User: How can a binder grip a site where greasy side chains and exposed backbone lie among charged groups that prefer water? The target is coenzyme PQQ synthesis protein D from Bacteroidota, and the binder is a 65-residue miniprotein.

Target: MIEKYCKNRQIIDGELDDNQVMMHLENGKYFGLNPVGKRIWALLDQPKSFEEIIGVLMTEFEVEEKICRKEVLEFLDKAVKFEIVQKV

Starting binder: NRPLSPEQEKEVEEWRKRFPKWIEENRDEFREIFKEERKRMRKEGYTARSFGLWEFEMKKKLPKP

Computed backbone of the complex, before any changes:
Amino acid sequence: MIEKYCKNRQIIDGELDDNQVMMHLENGKYFGLNPVGKRIWALLDQPKSFEEIIGVLMTEFEVEEKICRKEVLEFLDKAVKFEIVQKV
Amino acid sequence: NRPLSPEQEKEVEEWRKRFPKWIEENRDEFREIFKEERKRMRKEGYTARSFGLWEFEMKKKLPKP
């Protein structure tokens, strides 16, 4: 069984300069993403597994796989805790 | 993962239409927040390749649709 992640449907987003701005309509909290985080956010328009996310990032960024896996896992854990991303 | 109610879906759609303009109208406040977050990340040893995700508050509140 493969867990997937997707955007929370209550998140409203937009861009300013090279950052992503997000707001959670239910709780009124704002969140920001830097350019690298913004790329993961864009991928989650459709449900994606952890491995699918890693696969895309490894083709787009010059980064060691071990580091990429660690940082993506930390990002997803934080995003789920903030309720901007949901496991499906 | 519960589906949104019809009322929630309507509110989301209305805010999706307004939010880009809200961001532009308040760009100075957003840019200052982003500038401070970049400073914080550098001070903590993060690089440009680190994934930045942070929570913040706006002084000017988002108006209702």

Model: It has to cover nonpolar surface while giving buried polar groups partners. Here a long binder helix lies across the target's strands, and a short binder strand pairs with the target's backbone. All structures, and all verdicts on binding, are computed rather than measured.

User: What happens to binding if we swap F to M at binder position 19?

Model: It is predicted to improve, and this variant becomes the working design. On the helix, F19 touches target I12, D13, V21, M23 and Y30, while M19 keeps only I12 and D13. A flexible chain may fit this surface more comfortably than a rigid ring.

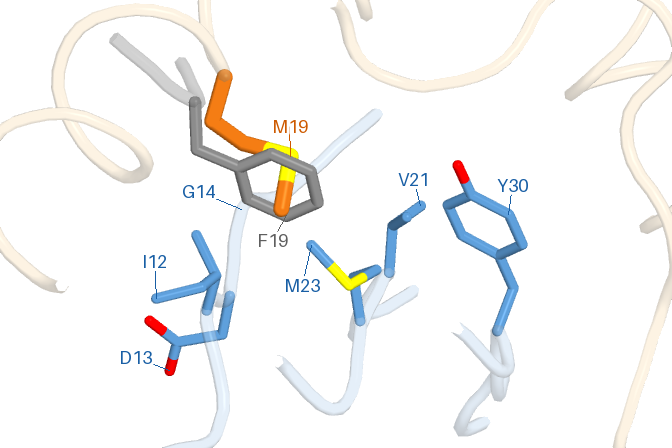
F to M at position 19, with the old side chain gray, the new one orange and target residues, including I12, D13 and V21, blue. Each close-up shows one of several predicted models, with close polar atoms joined by dashes; a bond that most other predictions lack is treated as absent in the text.

User: What is the expected affinity change for E to L at position 11?

Model: None to speak of is predicted, so E11 stays. Either side chain rests against target L25 from the helix, suggesting that glutamate's carbon stem already supplies enough contact.

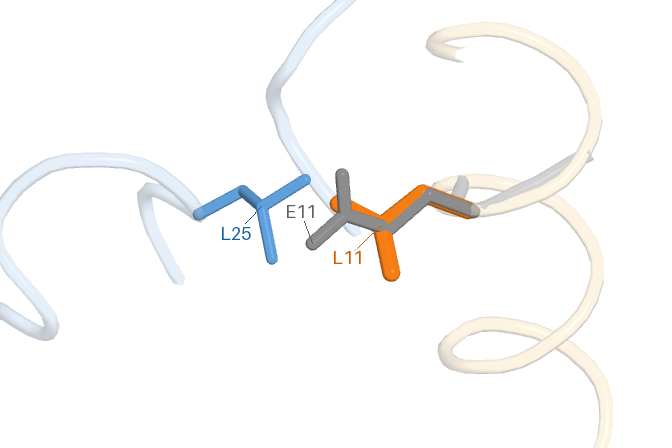
E to L at position 11, beside target L25.

User: Do N to Y at position 1, L to D at 4 and M to L at 41 leave binding unchanged?

Model: No, predicted binding goes down, and the variant is dropped. In the binder's opening loop, Y1 trades target C6 for V88 and a hydrogen bond to R9, while D4 only grazes the R9 that L4 leaned on. Helix position 41 loses a faint contact with target N34. No single swap can be blamed.

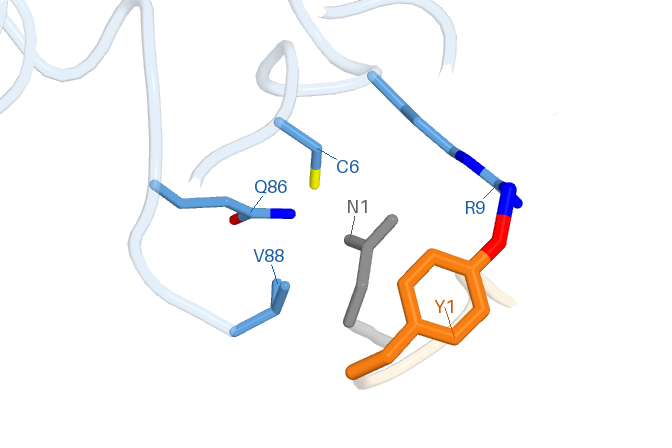
N to Y at position 1, with target C6, R9 and V88.

User: Is binding preserved, improved or reduced following W to Y at position 15, R to Q at 16 and F to L at 30?

Model: Improved, by prediction, and all three helix swaps join the working design. Q16 hydrogen-bonds to the backbone of target D13, which R16 merely brushed. Y15 retains target I12, M23 and L25, and L30 retains target L16 and V21. The new bond may help, but the credit belongs to the set.

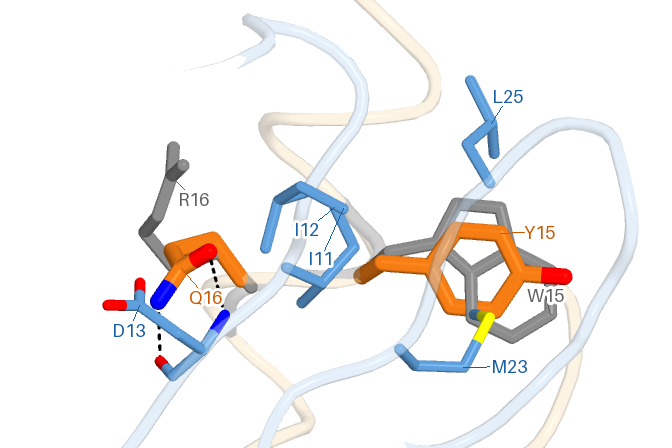
W to Y at position 15 and R to Q at 16, with target I12, D13, M23 and L25.

User: Would W to Q at position 54 be a step backward?

Model: No, the prediction is more like standing still, and W54 stays. This strand residue loses target L33 and N34 but keeps its backbone hydrogen bond to G32, which probably matters more than the ring.

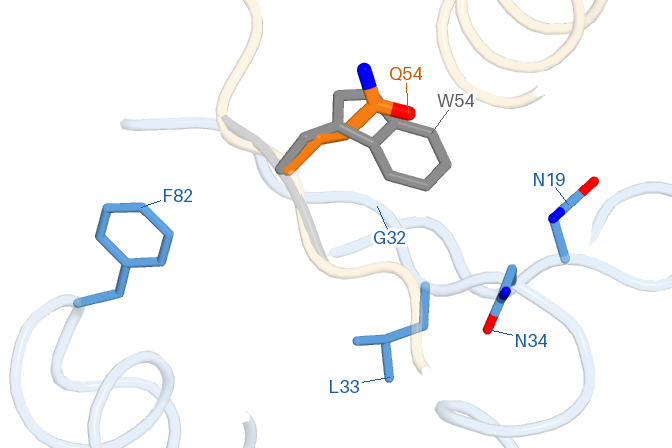
W to Q at position 54, near target G32, L33 and N34.

User: Is going back from M to F at position 19 a neutral change?

Model: No, it's predicted to be detrimental, so M19 remains. The ring adds target G14, M22 and M23 to methionine's contacts, but binder W22 loses target V21 and binder K61 loses target Y30. Its bulk may unsettle the surrounding fit.

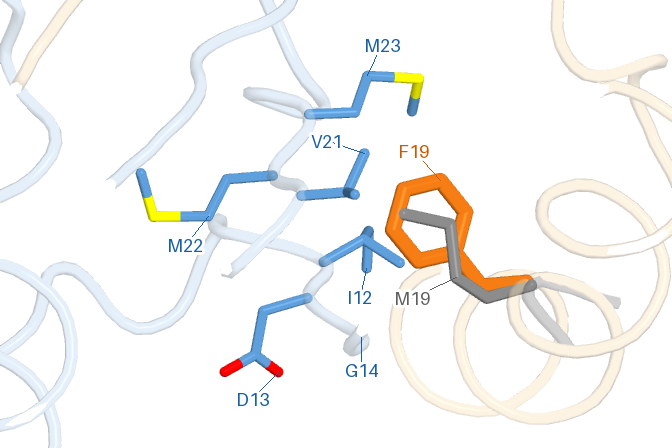
M to F at position 19, among target I12, G14, V21 and M23.

User: What happens if we try E to L at position 11 on this working design?

Model: Nothing really; predicted binding is roughly unchanged, and E11 is kept. Leucine again meets target L25, and binder Q8 joins it there to no evident benefit.

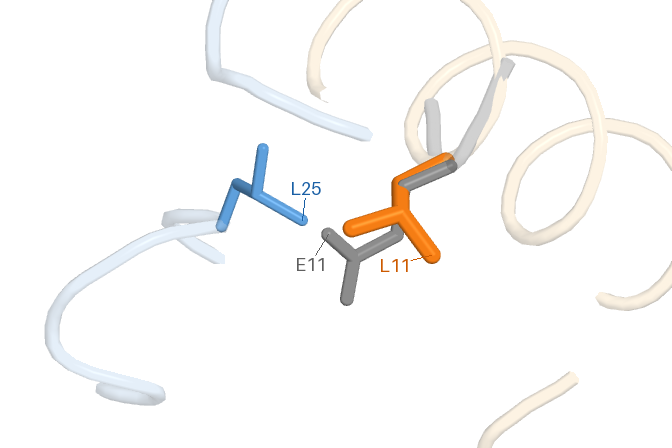
E to L at position 11, next to target L25.

User: What affinity change is expected for F to Y at position 34?

Model: Essentially none is expected, so F34 stays. Tyrosine keeps the helix against target L16, N19 and V21, adding G32 and a hydrogen bond to the Q20 backbone. That bond may only repay the cost of taking a hydroxyl out of water.

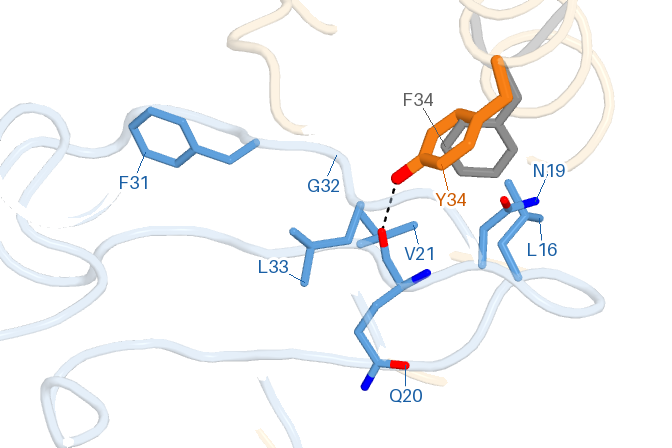
F to Y at position 34, with target L16, N19, Q20 and V21.

User: Do N to D at position 1, E to S at 55 and K to R at 61 leave binding as it is?

Model: No, computed binding falls, and none is kept. D1 hydrogen-bonds to target Q86, previously just within reach. On the strand, S55 leaves target K29 and F31 for F75 and K78, while loop residue 61 loses target Y30. The whole binder also shifts, obscuring each swap's part.

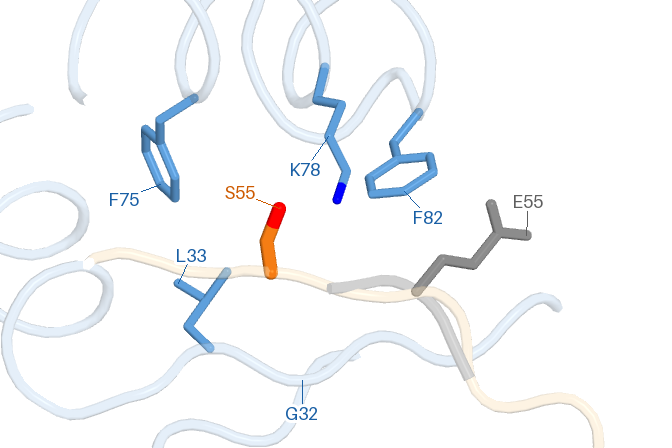
E to S at position 55, with the old binder overlaid on the new pose, near target F75 and K78.

User: Is binding preserved, improved or reduced after I to R at position 23, R to Y at 31 and F to L at 56?

Model: Reduced, in the prediction, so the working design stands. On the helix, R23 gives up target G14 and bonds to the E15 backbone, while Y31 replaces a salt bridge to target D17 with a hydrogen bond. Loop residue L56 keeps phenylalanine's partners. Losing the charge pair could hurt, but that swap isn't isolated.

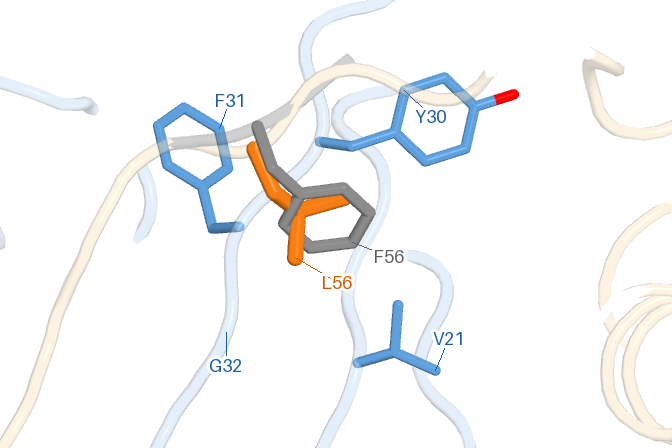
F to L at position 56, with target Y30, F31 and G32.

User: Would W to F at position 54 set the binder back?

Model: No, modelled binding holds level, and W54 is retained. Like glutamine, phenylalanine loses target L33 and N34 while preserving the backbone bond to G32, again suggesting that the side chain is secondary.

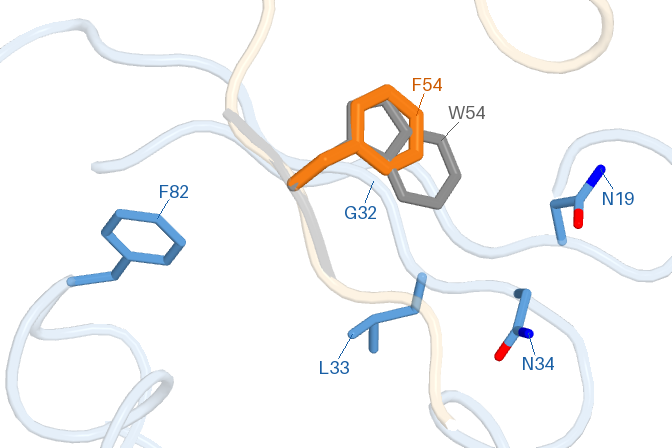
W to F at position 54, beside target G32, L33 and N34.

User: Is E to F at position 55 neutral for binding?

Model: No, it's predicted to be harmful, so E55 stays. Both residues lie against target K29 and F31, so the contacts don't explain the loss. An acid may simply suit the nearby lysine better.

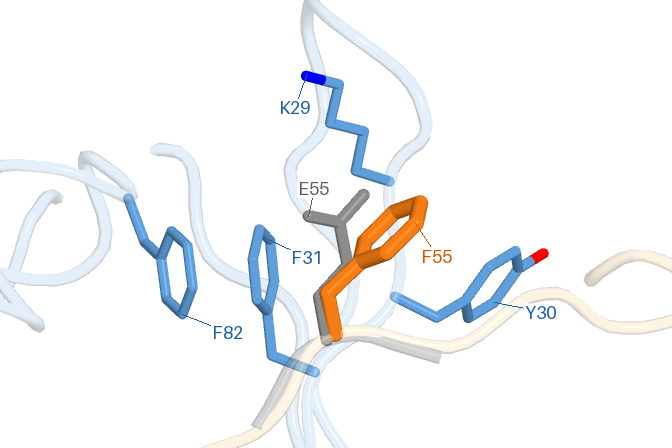
E to F at position 55, with target K29 and F31.

User: What happens to binding with F to D at position 56?

Model: It is predicted to get far weaker, and F56 remains. Aspartate keeps the backbone bond to target Y30 but loses the ring's packing against Y30, F31 and G32. Binder L53 also loses its hydrogen bond to target K78. A small, charged group is probably a poor cover for this aromatic patch.

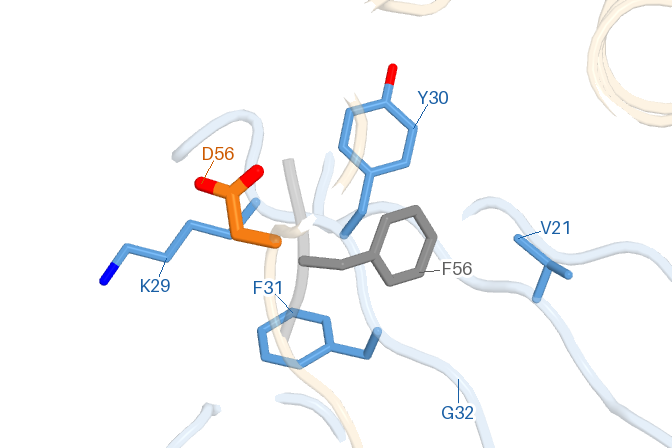
F to D at position 56, near target Y30, F31 and G32.

User: What is the expected affinity change for L to H at position 4, V to I at 12 and R to Y at 49?

Model: Little or none is predicted, and the variant is set aside. Positions 4 and 12 still touch target R9 and I12, respectively. Loop residue 49 exchanges a hydrogen bond to the backbone of target E62 for contact with F61, possibly an even trade.

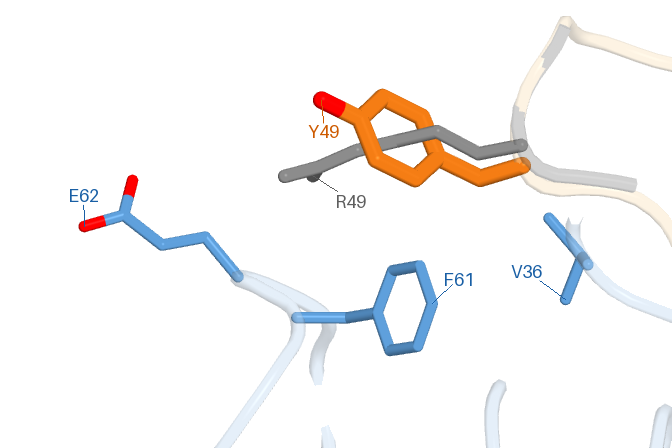
R to Y at position 49, with target F61 and E62.

User: Does F to P at position 51 leave binding unchanged?

Model: No, predicted binding goes up, and P51 enters the working design. It loses target L57 but still nestles among V36, I40, E71, V72 and F75, while binder Y46 gains target E71 and E74. Proline restricts the backbone and may hold this loop in a favorable shape.

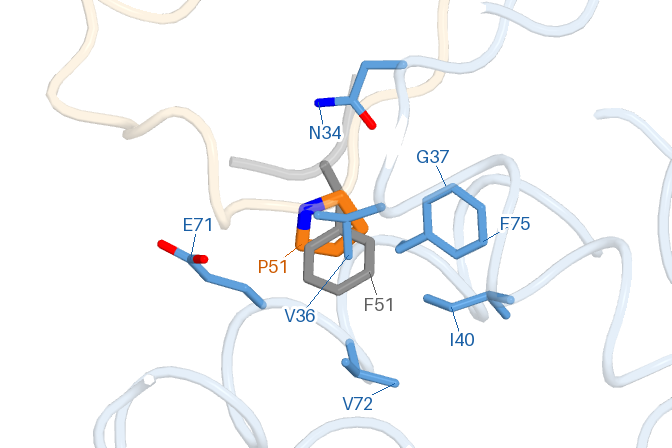
F to P at position 51, among target V36, I40, E71, V72 and F75.

User: Is binding preserved, improved or reduced following W to I at position 22, L to V at 30 and F to L at 34?

Model: Reduced, as computed, so none carries forward. Position 22 lets go of target V21 and Y30, position 30 of V21, and position 34 of L16 and V21. Shrinking all three together probably leaves the helix too little bulk to cover this nonpolar patch.

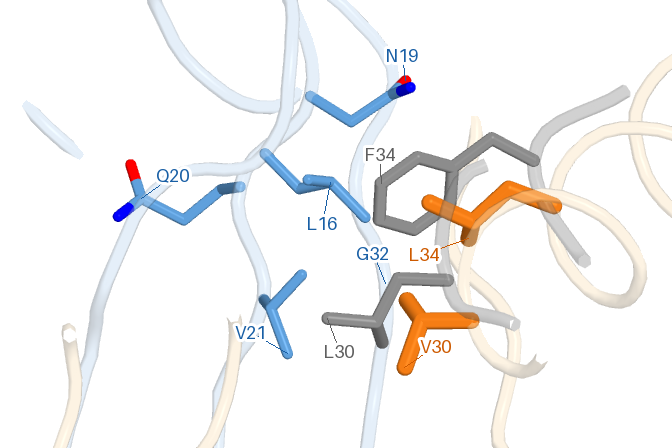
F to L at position 34 and L to V at 30, with target L16, N19 and V21.

User: Would Y to K at position 46 be a step backward?

Model: No, it's predicted to stand still, and Y46 stays. In this loop, tyrosine touches target E71 and hydrogen-bonds to E74. Lysine instead forms a salt bridge with E74, apparently a comparable interaction.

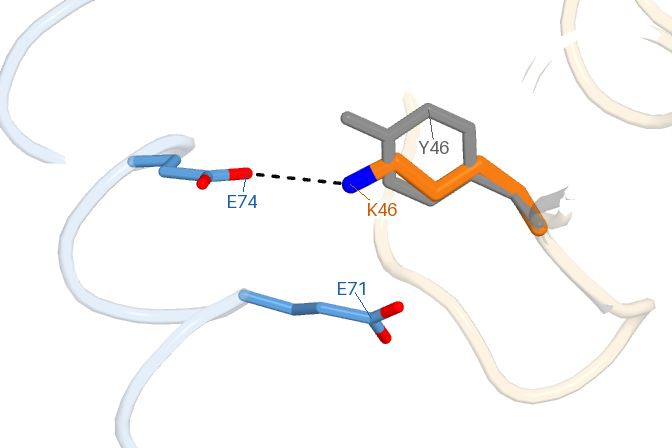
Y to K at position 46, near target E71 and E74.

User: Is F to N at position 34 a neutral change?

Model: Yes, neutral by prediction, and F34 is kept. Asparagine holds target N19 but loses L16 and V21. This tolerance hints that the earlier triple swap suffered from positions 22 or 30, or from the combination.

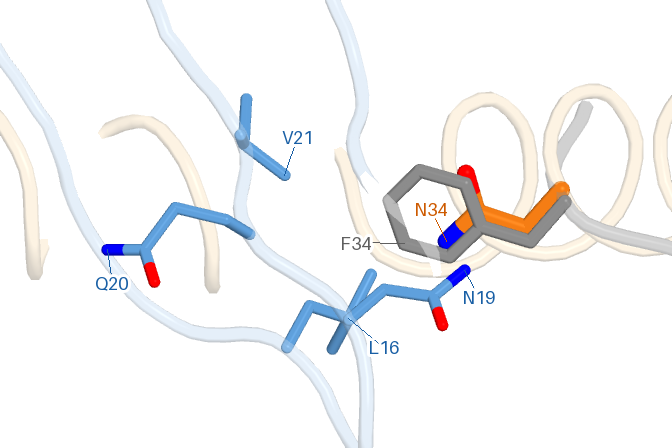
F to N at position 34, beside target L16, N19 and V21.

User: What happens to binding if we go with E to Y at position 9?

Model: It's roughly unchanged in the prediction, so E9 stays. The helix loses a salt bridge to target R9, and tyrosine finds no lasting partner. Competition from water may make that bridge worth little.

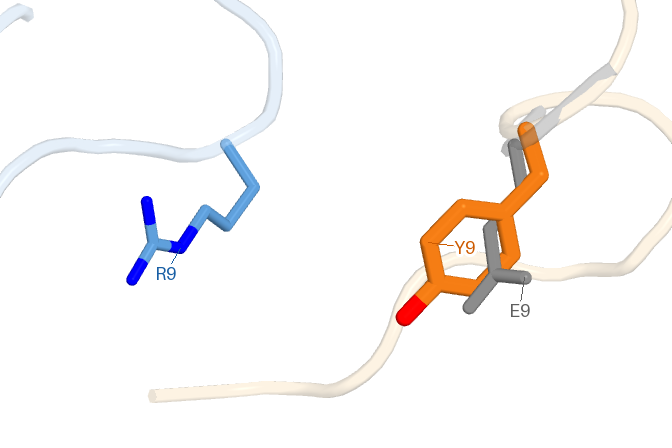
E to Y at position 9, with target R9.

User: Which design comes out best overall?

Model: The working design carrying Y15, Q16, M19, L30 and P51. It is predicted to bind far better than the start, and its interface is modelled with confidence.

Final binder: NRPLSPEQEKEVEEYQKRMPKWIEENRDELREIFKEERKRMRKEGYTARSPGLWEFEMKKKLPKP

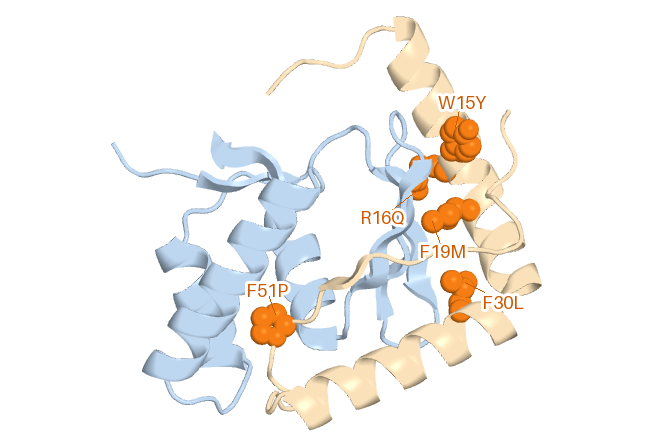
The whole final complex, with the target pale blue, the binder pale orange and side chains that differ from the start as orange spheres.

User: So what does this target want from a binder?

Model: The predictions favor a largely nonpolar helix face over target I12, L16, V21 and M23. On the binder, that means flexible M rather than F at 19, with Y15, Q16 and L30 supported as a set, and W22, I23 and the salt-bridging R31 alongside them.

They also favor proline at binder position 51 against the target's helices, and backbone pairing with target Y30, G32 and N34. In that stretch, binder L53 sits in a hydrophobic pocket, though it is never varied, while 55 does best as glutamate and 56 as a large nonpolar residue such as F. Binder positions 9, 11, 34, 46 and 54 tolerate the single swaps tried.

The predictions argue most strongly against aspartate at 56, and also against phenylalanine at 55 or shrinking 22, 30 and 34 together. Extra contacts alone are no reason to prefer a side chain.